Q: The target is the HORMA domain-containing protein from Tulasnellaceae, and the binder is a 72-residue minibinder. All structures here are modelled, and every verdict on binding comes from a computed judgement of the interface, not from a measurement.

Target sequence: MPPPSQPVIALRGSATAIADYLRYAIYSILFLRGVYAIEDFMVVNKFDLELLIATNEELETYVSSVLSQVEQWLMTQTINQVVLVIVSKETKLTLERWVFDVKALEPPPGAPPKPESEVQAEVRSMLAGIRGTISMLSDIQEPALCNILAYIKDDGQDAAADGWEDTHTHAIEMDSATEVKLKKASTAVHQIQATIVYRDD

Starting binder, the first baseline: MELTEELREEAESFVEFALEQREGLGEGEEIVLPFMFYKDGDIVIVFLEFRPDDDFDDALDRLEEEVLEELS

Backbone model:
Amino acid sequence: MPPPSQPVIALRGSATAIADYLRYAIYSILFLRGVYAIEDFMVVNKFDLELLIATNEELETYVSSVLSQVEQWLMTQTINQVVLVIVSKETKLTLERWVFDVKALEPPPGAPPKPESEVQAEVRSMLAGIRGTISMLSDIQEPALCNILAYIKDDGQDAAADGWEDTHTHAIEMDSATEVKLKKASTAVHQIQATIVYRDD
Amino acid sequence: MELTEELREEAESFVEFALEQREGLGEGEEIVLPFMFYKDGDIVIVFLEFRPDDDFDDALDRLEEEVLEELS
Repeated sequence: MPPPSQPVIALRGSATAIADYLRYAIYSILFLRGVYAIEDFMVVNKFDLELLIATNEELETYVSSVLSQVEQWLMTQTINQVVLVIVSKETKLTLERWVFDVKALEPPPGAPPKPESEVQAEVRSMLAGIRGTISMLSDIQEPALCNILAYIKDDGQDAAADGWEDTHTHAIEMDSATEVKLKKASTAVHQIQATIVYRDD
Repeated sequence: MELTEELREEAESFVEFALEQREGLGEGEEIVLPFMFYKDGDIVIVFLEFRPDDDFDDALDRLEEEVLEELS
């Protein structure tokens, strides 16, 4: 089996970094929005931040399995979005959606890899943006659960190269919802941007 | 082998949710959702693909087939 080419190695490293970001973003959202309690997490130091990882076996298995699959789609550049949906246990209605748009980047030929410290700084900024955005939201007043889903390209299509215009935010009802876009984070070959879509009242 | 009543109810609710999420699908897209269940005390996850033209019965049949395959 031939060794992977240089672009494949860079793509694999980038996919892992984006999956790591998604893991910490998802756990932060689930805790801060009250979907899971503090007992379901433990604190780790990553990116020079105190972040959460799941100690709840079901949550950890669920998130890790999803992100393992997302990592594969990032490597094949077939994923458009990862969406964390928060749903009312009682009504089954969607309360909010955290949409993570994924975009392929085309660095100039021969460009050096983006420094790890620069990627880490962007991840820190993006995670801080999530916390800041949540601080402006009303608390969820009912028991909730989450679902994670992915929007992928049809078979045989390459990832979009034209930028964000080909990626769209999936919302249940745009006319009745508020949308807040957060700061982007990038590796050399991927860019990710979070958007929260929620109902006022 | 048959699904338990509880697991079948979970599968039906999962498919209902998945079909609701199709509303925002773009051209040339499909959604993928994980379905989680227990086999002999172990957590098992299957990933199901849903296209804009899937209906409830076809999607539920596919999910049940995947779950039964894992349980066998």

The first candidate changes the binder's glycine 28 to arginine and glutamate 29 to threonine. Gly28, in a loop, shares a backbone hydrogen bond with target Asp154. Glu29, opening strand 1, hydrogen-bonds to target Asn80 and rests against Tyr151. What happens?

A: Predicted affinity decreases sharply, so the baseline stays. Arg28 now lies against Asp154 without the backbone bond, and Thr29 touches Tyr151 and Trp164 but no longer bonds to Asn80. The lost hydrogen bonds probably outweigh the new contacts, though the two replacements can't be separated.

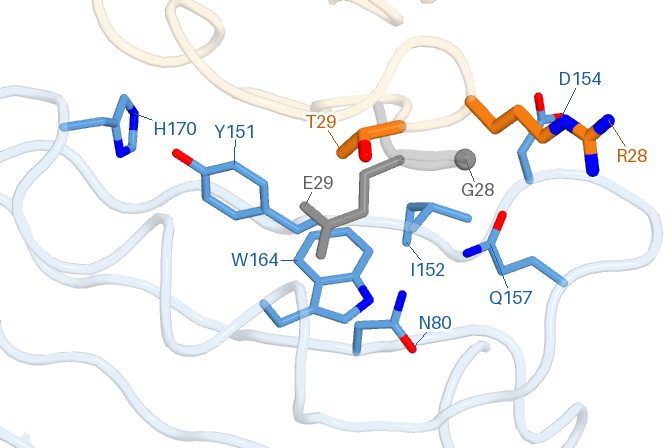
Glycine 28 to arginine and glutamate 29 to threonine, near target Asn80, Tyr151, Asp154 and Trp164; the old side chains are gray, the new ones orange and the target's residues blue. Each close-up shows one of several predicted models, with close polar atoms joined by dashes; the text counts only contacts that most of the models share.

Q: Next, phenylalanine 17 to arginine and isoleucine 31 to glutamine. Phe17, on helix 1, sits among target Val85, Val87, Asn147 and Leu149; Ile31, on strand 1, covers Leu149 and Tyr151.

A: This candidate is expected to reduce affinity by a large margin, and the baseline holds. The modelled interface is too uncertain to assign contacts to either new residue. A likely reason is that a charged and a polar side chain suit this largely nonpolar surface poorly.

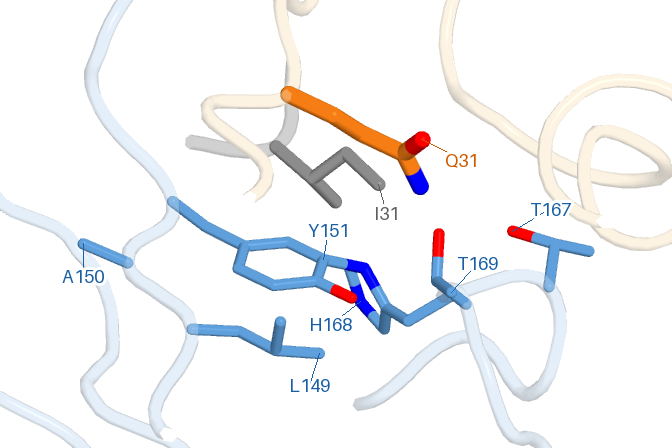
Isoleucine 31 to glutamine, beside target Leu149 and Tyr151.

Q: What about glutamine 21 to glycine with leucine 25 to phenylalanine? Gln21, on helix 1, hydrogen-bonds to target Arg97, leans on Leu149 and also makes a backbone hydrogen bond to Tyr151. Leu25, in the loop after the helix, rests on Tyr151.

A: A large drop in predicted affinity follows, and neither replacement is kept. Gly21 retains only the backbone bond to Tyr151, while Phe25 grazes Tyr151 and Trp164. Glycine has no side chain with which to replace the Arg97 and Leu149 contacts, which may account for part of the loss; the share due to Phe25 is unknown.

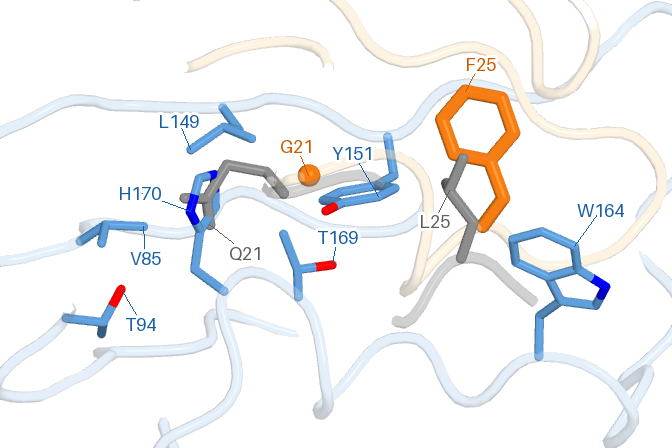
Glutamine 21 to glycine and leucine 25 to phenylalanine, near target Leu149, Tyr151 and Trp164.

Q: The next candidate pairs glutamate 29 to arginine with isoleucine 45 to valine. Glu29 has its Asn80 bond and Tyr151 contact; Ile45, on strand 2, sits against target Thr61.

A: Predicted affinity decreases greatly, leaving the baseline unchanged. Arg29 still lies on Tyr151 but loses Asn80, Val45 shifts to Ser65, and the backbone bond between binder Gly28 and target Asp154 disappears. Reversing the charge at position 29 may be what disrupts this edge, but the pair alone doesn't prove it.

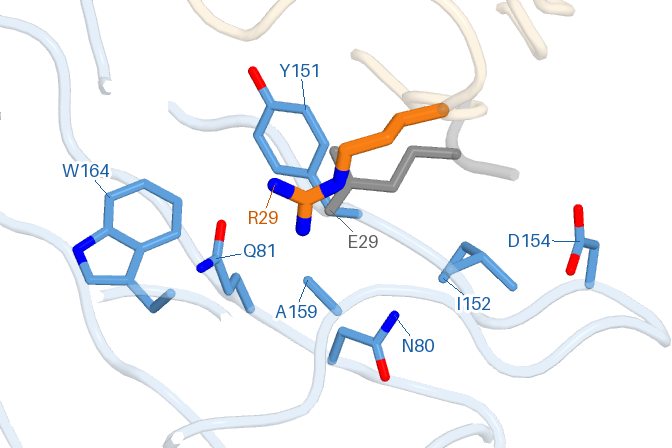
Glutamate 29 to arginine, near target Asn80, Tyr151 and Asp154.

Q: Then glutamate 23 to glycine and phenylalanine 47 to tyrosine. Glu23, on helix 1, has no lasting target contact. Phe47, on strand 2, covers target Ser65, Val66 and Gln69.

A: The candidate is expected to reduce affinity heavily, and it is dropped. The model doesn't place either new residue reliably, so contacts can't explain the result. Tyrosine's added polar hydroxyl near Val66 is one possible cost.

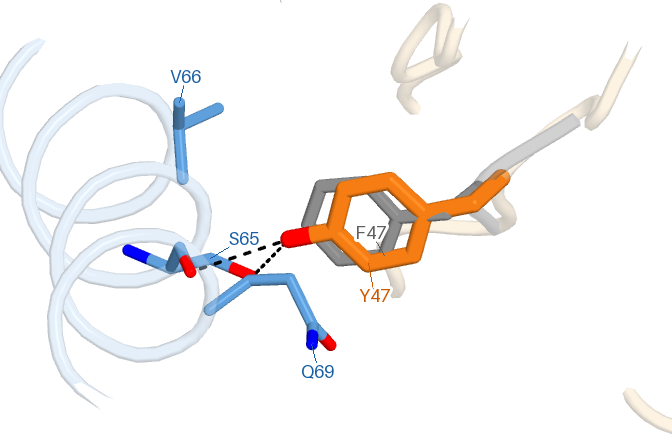
Phenylalanine 47 to tyrosine, beside target Ser65, Val66 and Gln69.

Q: Now glycine 24 to tyrosine and glutamate 27 to proline. Gly24, near the end of helix 1, only grazes target His170; Glu27, in the following loop, has no steady contact.

A: Predicted affinity increases, and both replacements enter the baseline. Tyr24 lies against target Arg97 and Tyr151, and its side chain hydrogen-bonds to the backbone of Ala171. Pro27 lightly meets Gln157 and Thr167. The large aromatic side chain offers contact surface that glycine lacks, a plausible source of the gain, although proline's share is unresolved. Binder Glu23 now sits near target Glu173, a like charge.

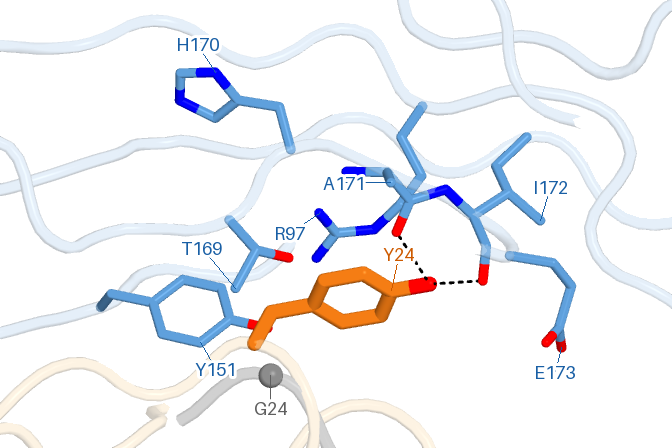
Glycine 24 to tyrosine, near target Arg97, Tyr151 and Ala171.

Q: On that baseline, phenylalanine 17 to tyrosine and proline 34 to phenylalanine. Phe17 touches target Val85, Asn147 and Leu149; Pro34, on strand 1, touches Tyr62 and Val66.

A: Predicted affinity falls far below the baseline, which remains as it was. Tyr17 keeps Asn147 and gains Val87 but loses Val85 and Leu149. Phe34 keeps Val66 and swaps Tyr62 for Gln69 and Trp73. Nearby, binder Ile31 loses Leu149, Met36 loses Tyr62 and Phe47 loses Val66. Phenylalanine's greater bulk at position 34 may disturb its neighbours, but tyrosine 17 could also contribute.

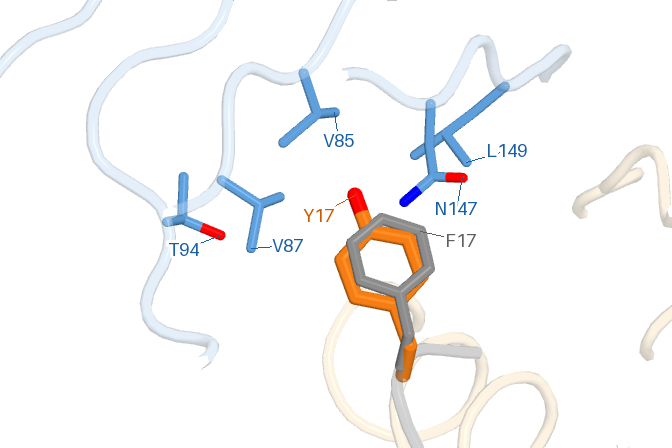
Phenylalanine 17 to tyrosine, among target Val85, Val87, Asn147 and Leu149.

Q: Position 17 again: phenylalanine to isoleucine, with glutamate 23 to serine. Phe17's contacts are as just described, and Glu23 faces the like charge of target Glu173.

A: This one is expected to reduce affinity, plainly but less drastically, and isn't adopted. Ile17 touches only Val87, and Ser23 just brushes Ile172. Binder Glu20 and Gln21 both gain hydrogen bonds to target Thr94, evidently without compensating. Isoleucine's smaller side chain probably covers less of the pocket.

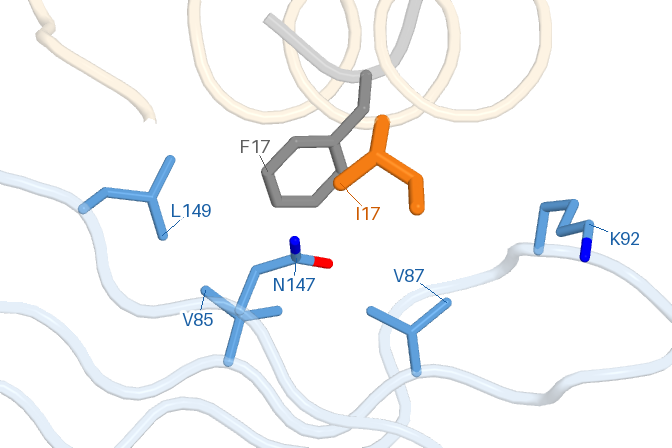
Phenylalanine 17 to isoleucine, among target Val85, Val87, Asn147 and Leu149.

Q: And leucine 25 to glutamate with leucine 33 to methionine? Leu25 rests on target Tyr151, and Leu33, on strand 1, on Leu149.

A: Predicted affinity decreases by a wide margin; the baseline stands. Yet Glu25 forms a salt bridge with Arg97 and keeps Tyr151, and Met33 keeps Leu149. The direct contacts therefore don't explain the loss. Nearby, binder Tyr24 leaves Tyr151 and Gly28 loses its backbone bond to Asp154, so the new charge may cost more around it than it earns.

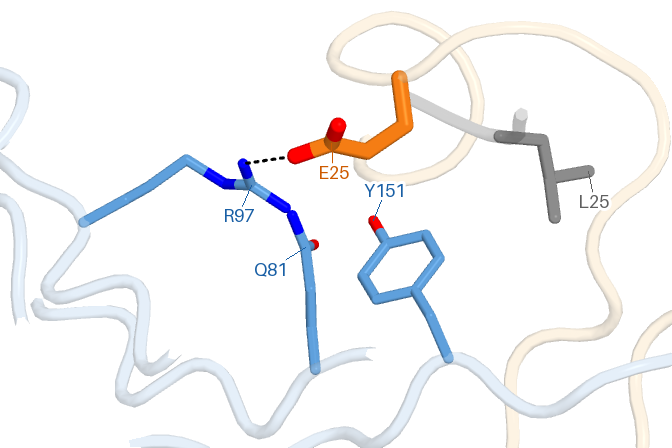
Leucine 25 to glutamate, near target Arg97 and Tyr151.

Q: Next come proline 27 to alanine and glutamate 29 to lysine. Pro27 has its light contacts with target Gln157 and Thr167; Glu29 hydrogen-bonds to Asn80 and His168 and lies against His168.

A: A steep fall in predicted affinity rules the candidate out. Ala27 has no steady contact. Lys29 bonds to and rests on Tyr151, giving up Asn80 and His168, while binder Gln21 loses its backbone bond to Tyr151. As with arginine earlier, a positive charge at position 29 seems a poor substitute for glutamate, though alanine 27 shares the blame.

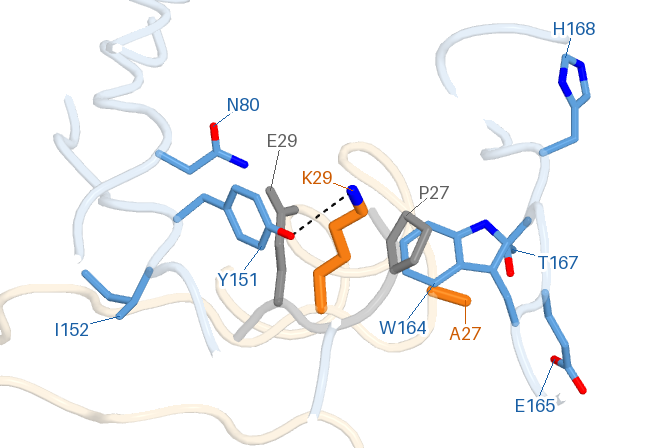
Proline 27 to alanine and glutamate 29 to lysine, near target Asn80, Tyr151, Thr167 and His168.

Q: Now glutamate 23 to arginine and glutamate 30 to isoleucine. Glu23 sits near target Glu173. Glu30, on strand 1, pairs with Ile152 through backbone hydrogen bonds, lies against that residue, and has its charge close to Asp154.

A: The pair is expected to enhance affinity, and both replacements join the baseline. Arg23 lightly touches Thr167 and Ala171. Ile30 keeps the backbone pairing and the Ile152 contact, and also lies against Asp154. Relief from two like-charge encounters is a reasonable explanation, but the individual contributions are unknown.

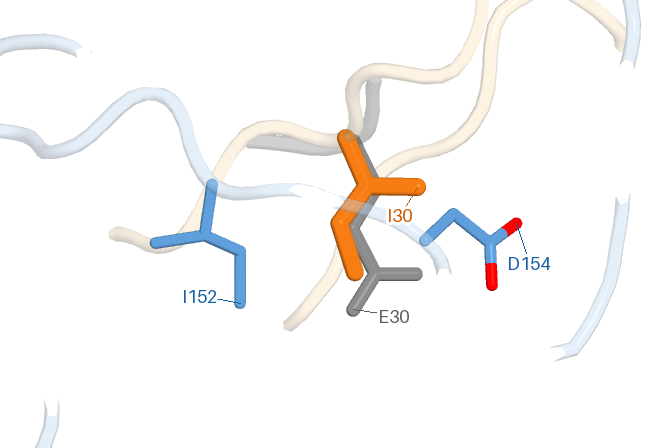
Glutamate 30 to isoleucine, beside target Ile152 and Asp154.

Q: With those in place, leucine 25 to tryptophan and glutamate 29 to aspartate. Leu25 rests on target Tyr151; Glu29 bonds to and lies against Asn80.

A: Predicted affinity decreases, so the baseline is unchanged. Trp25 still covers Tyr151, and Asp29 keeps the Asn80 bond while touching Tyr151. Binder Tyr24, however, loses Tyr151. Tryptophan's bulk may crowd it out, although the shorter aspartate could matter too.

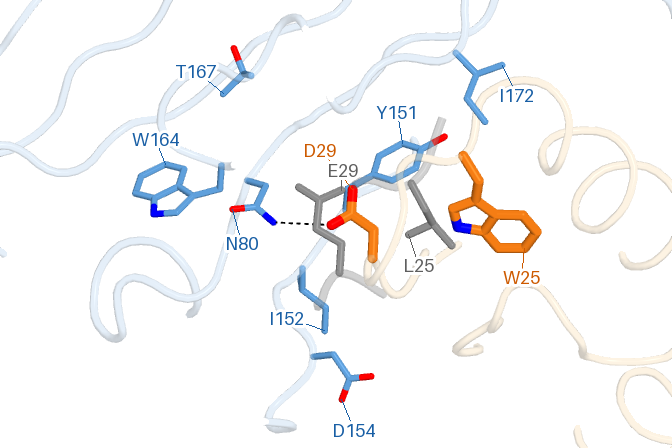
Leucine 25 to tryptophan and glutamate 29 to aspartate, near target Asn80 and Tyr151.

Q: Then proline 27 to valine and methionine 36 to histidine. Pro27 now rests on target Trp164; Met36, on strand 1, covers Glu58 and Tyr62.

A: The candidate is expected to reduce affinity and is set aside. Val27 only brushes Thr167, and His36 meets Glu58 and Tyr62 faintly. Binder Tyr38, Ile43 and Phe47 each lose a contact as well. Histidine is more polar than methionine, which may weaken the packing here; valine's part is unclear.

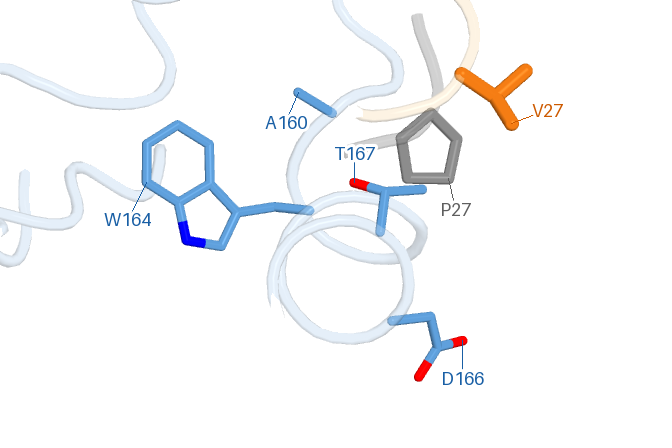
Proline 27 to valine, near target Trp164 and Thr167.

Q: On strand 2, isoleucine 43 to tyrosine and isoleucine 45 to valine. Ile43 touches target Glu57, Glu58 and Thr61; Ile45 touches Thr61.

A: Predicted affinity is essentially unchanged, and the baseline is retained. Tyr43 keeps all three contacts and Val45 moves to Ser65, while binder Tyr38 loses its contacts with Glu58. Both new side chains can evidently still cover this edge. Valine 45 also appeared beside arginine 29 in a much poorer candidate, so arginine looks the likelier culprit there, with the caveat that the baseline differed.

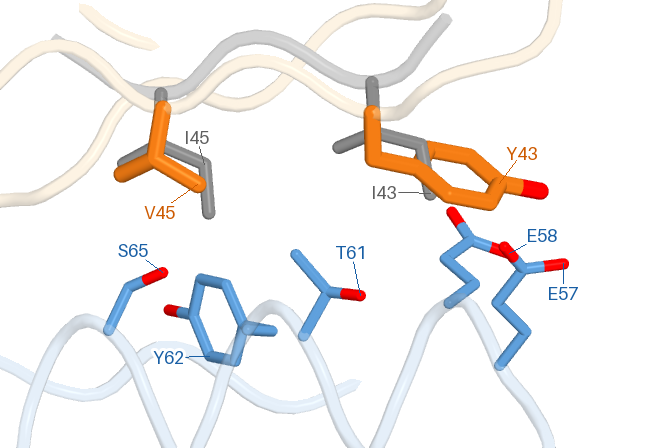
Isoleucine 43 to tyrosine and isoleucine 45 to valine, near target Glu57, Glu58, Thr61 and Ser65.

Q: And isoleucine 31 to leucine with phenylalanine 47 to leucine? Ile31 covers target Leu149 and Tyr151; Phe47 covers Ser65, Val66 and Gln69.

A: There is no meaningful shift in predicted affinity, and the baseline keeps its original residues. Leu31 preserves both contacts; Leu47 keeps only Gln69, while binder Phe17 regains Leu149 and Ile45 regains Tyr62. Leucine is nonpolar like the residues it replaces, which probably explains the tolerance.

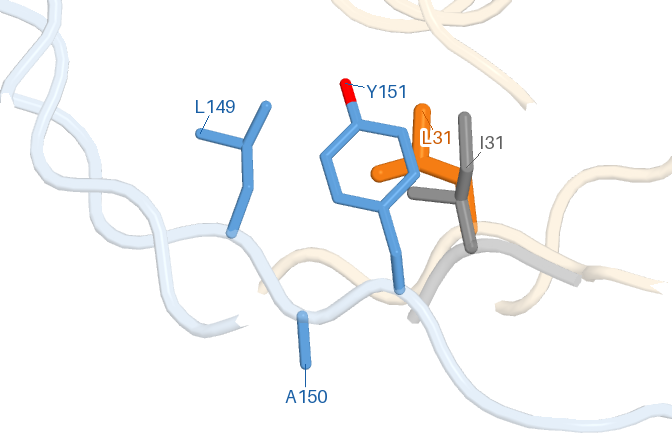
Isoleucine 31 to leucine, beside target Leu149 and Tyr151.

Q: Which design is best overall?

A: The baseline carrying arginine 23, tyrosine 24, proline 27 and isoleucine 30, whose predicted affinity is far above that of the starting binder.

Final binder sequence: MELTEELREEAESFVEFALEQRRYLGPGEIIVLPFMFYKDGDIVIVFLEFRPDDDFDDALDRLEEEVLEELS

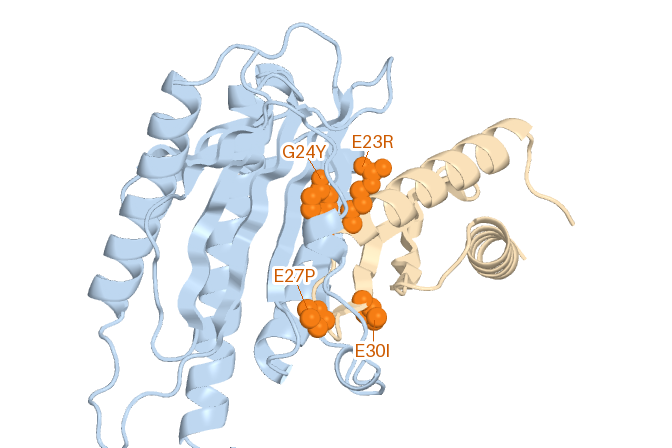
The whole modelled complex, with the target in pale blue, the binder in pale orange and the side chains that differ from the start as orange spheres.

Q: What does this target want from a binder?

A: The predictions favor a nonpolar face joined to a strand edge with well-placed polar contacts. Position 17 favors phenylalanine against target Val85, Val87 and Asn147: arginine, tyrosine and isoleucine all came in poorer candidates, each with a partner. Position 31 wants a nonpolar side chain, with leucine apparently as good as isoleucine. On strand 2, positions 43, 45 and 47 tolerate some exchange, but tyrosine at 47 is doubtful.

Glutamate 29, bonded to Asn80, is best kept; threonine, arginine, lysine and aspartate all accompanied losses. Leucine 25 likewise outlasted phenylalanine, glutamate and tryptophan. Glutamine 21 and glycine 28 supply hydrogen bonds worth preserving. Tyrosine 24 and proline 27 arrived together, as did arginine 23 and isoleucine 30, so credit belongs to the pairs. What to avoid is negative charge facing target Asp154 or Glu173, polar groups on the nonpolar patch, and bulk that displaces neighbours.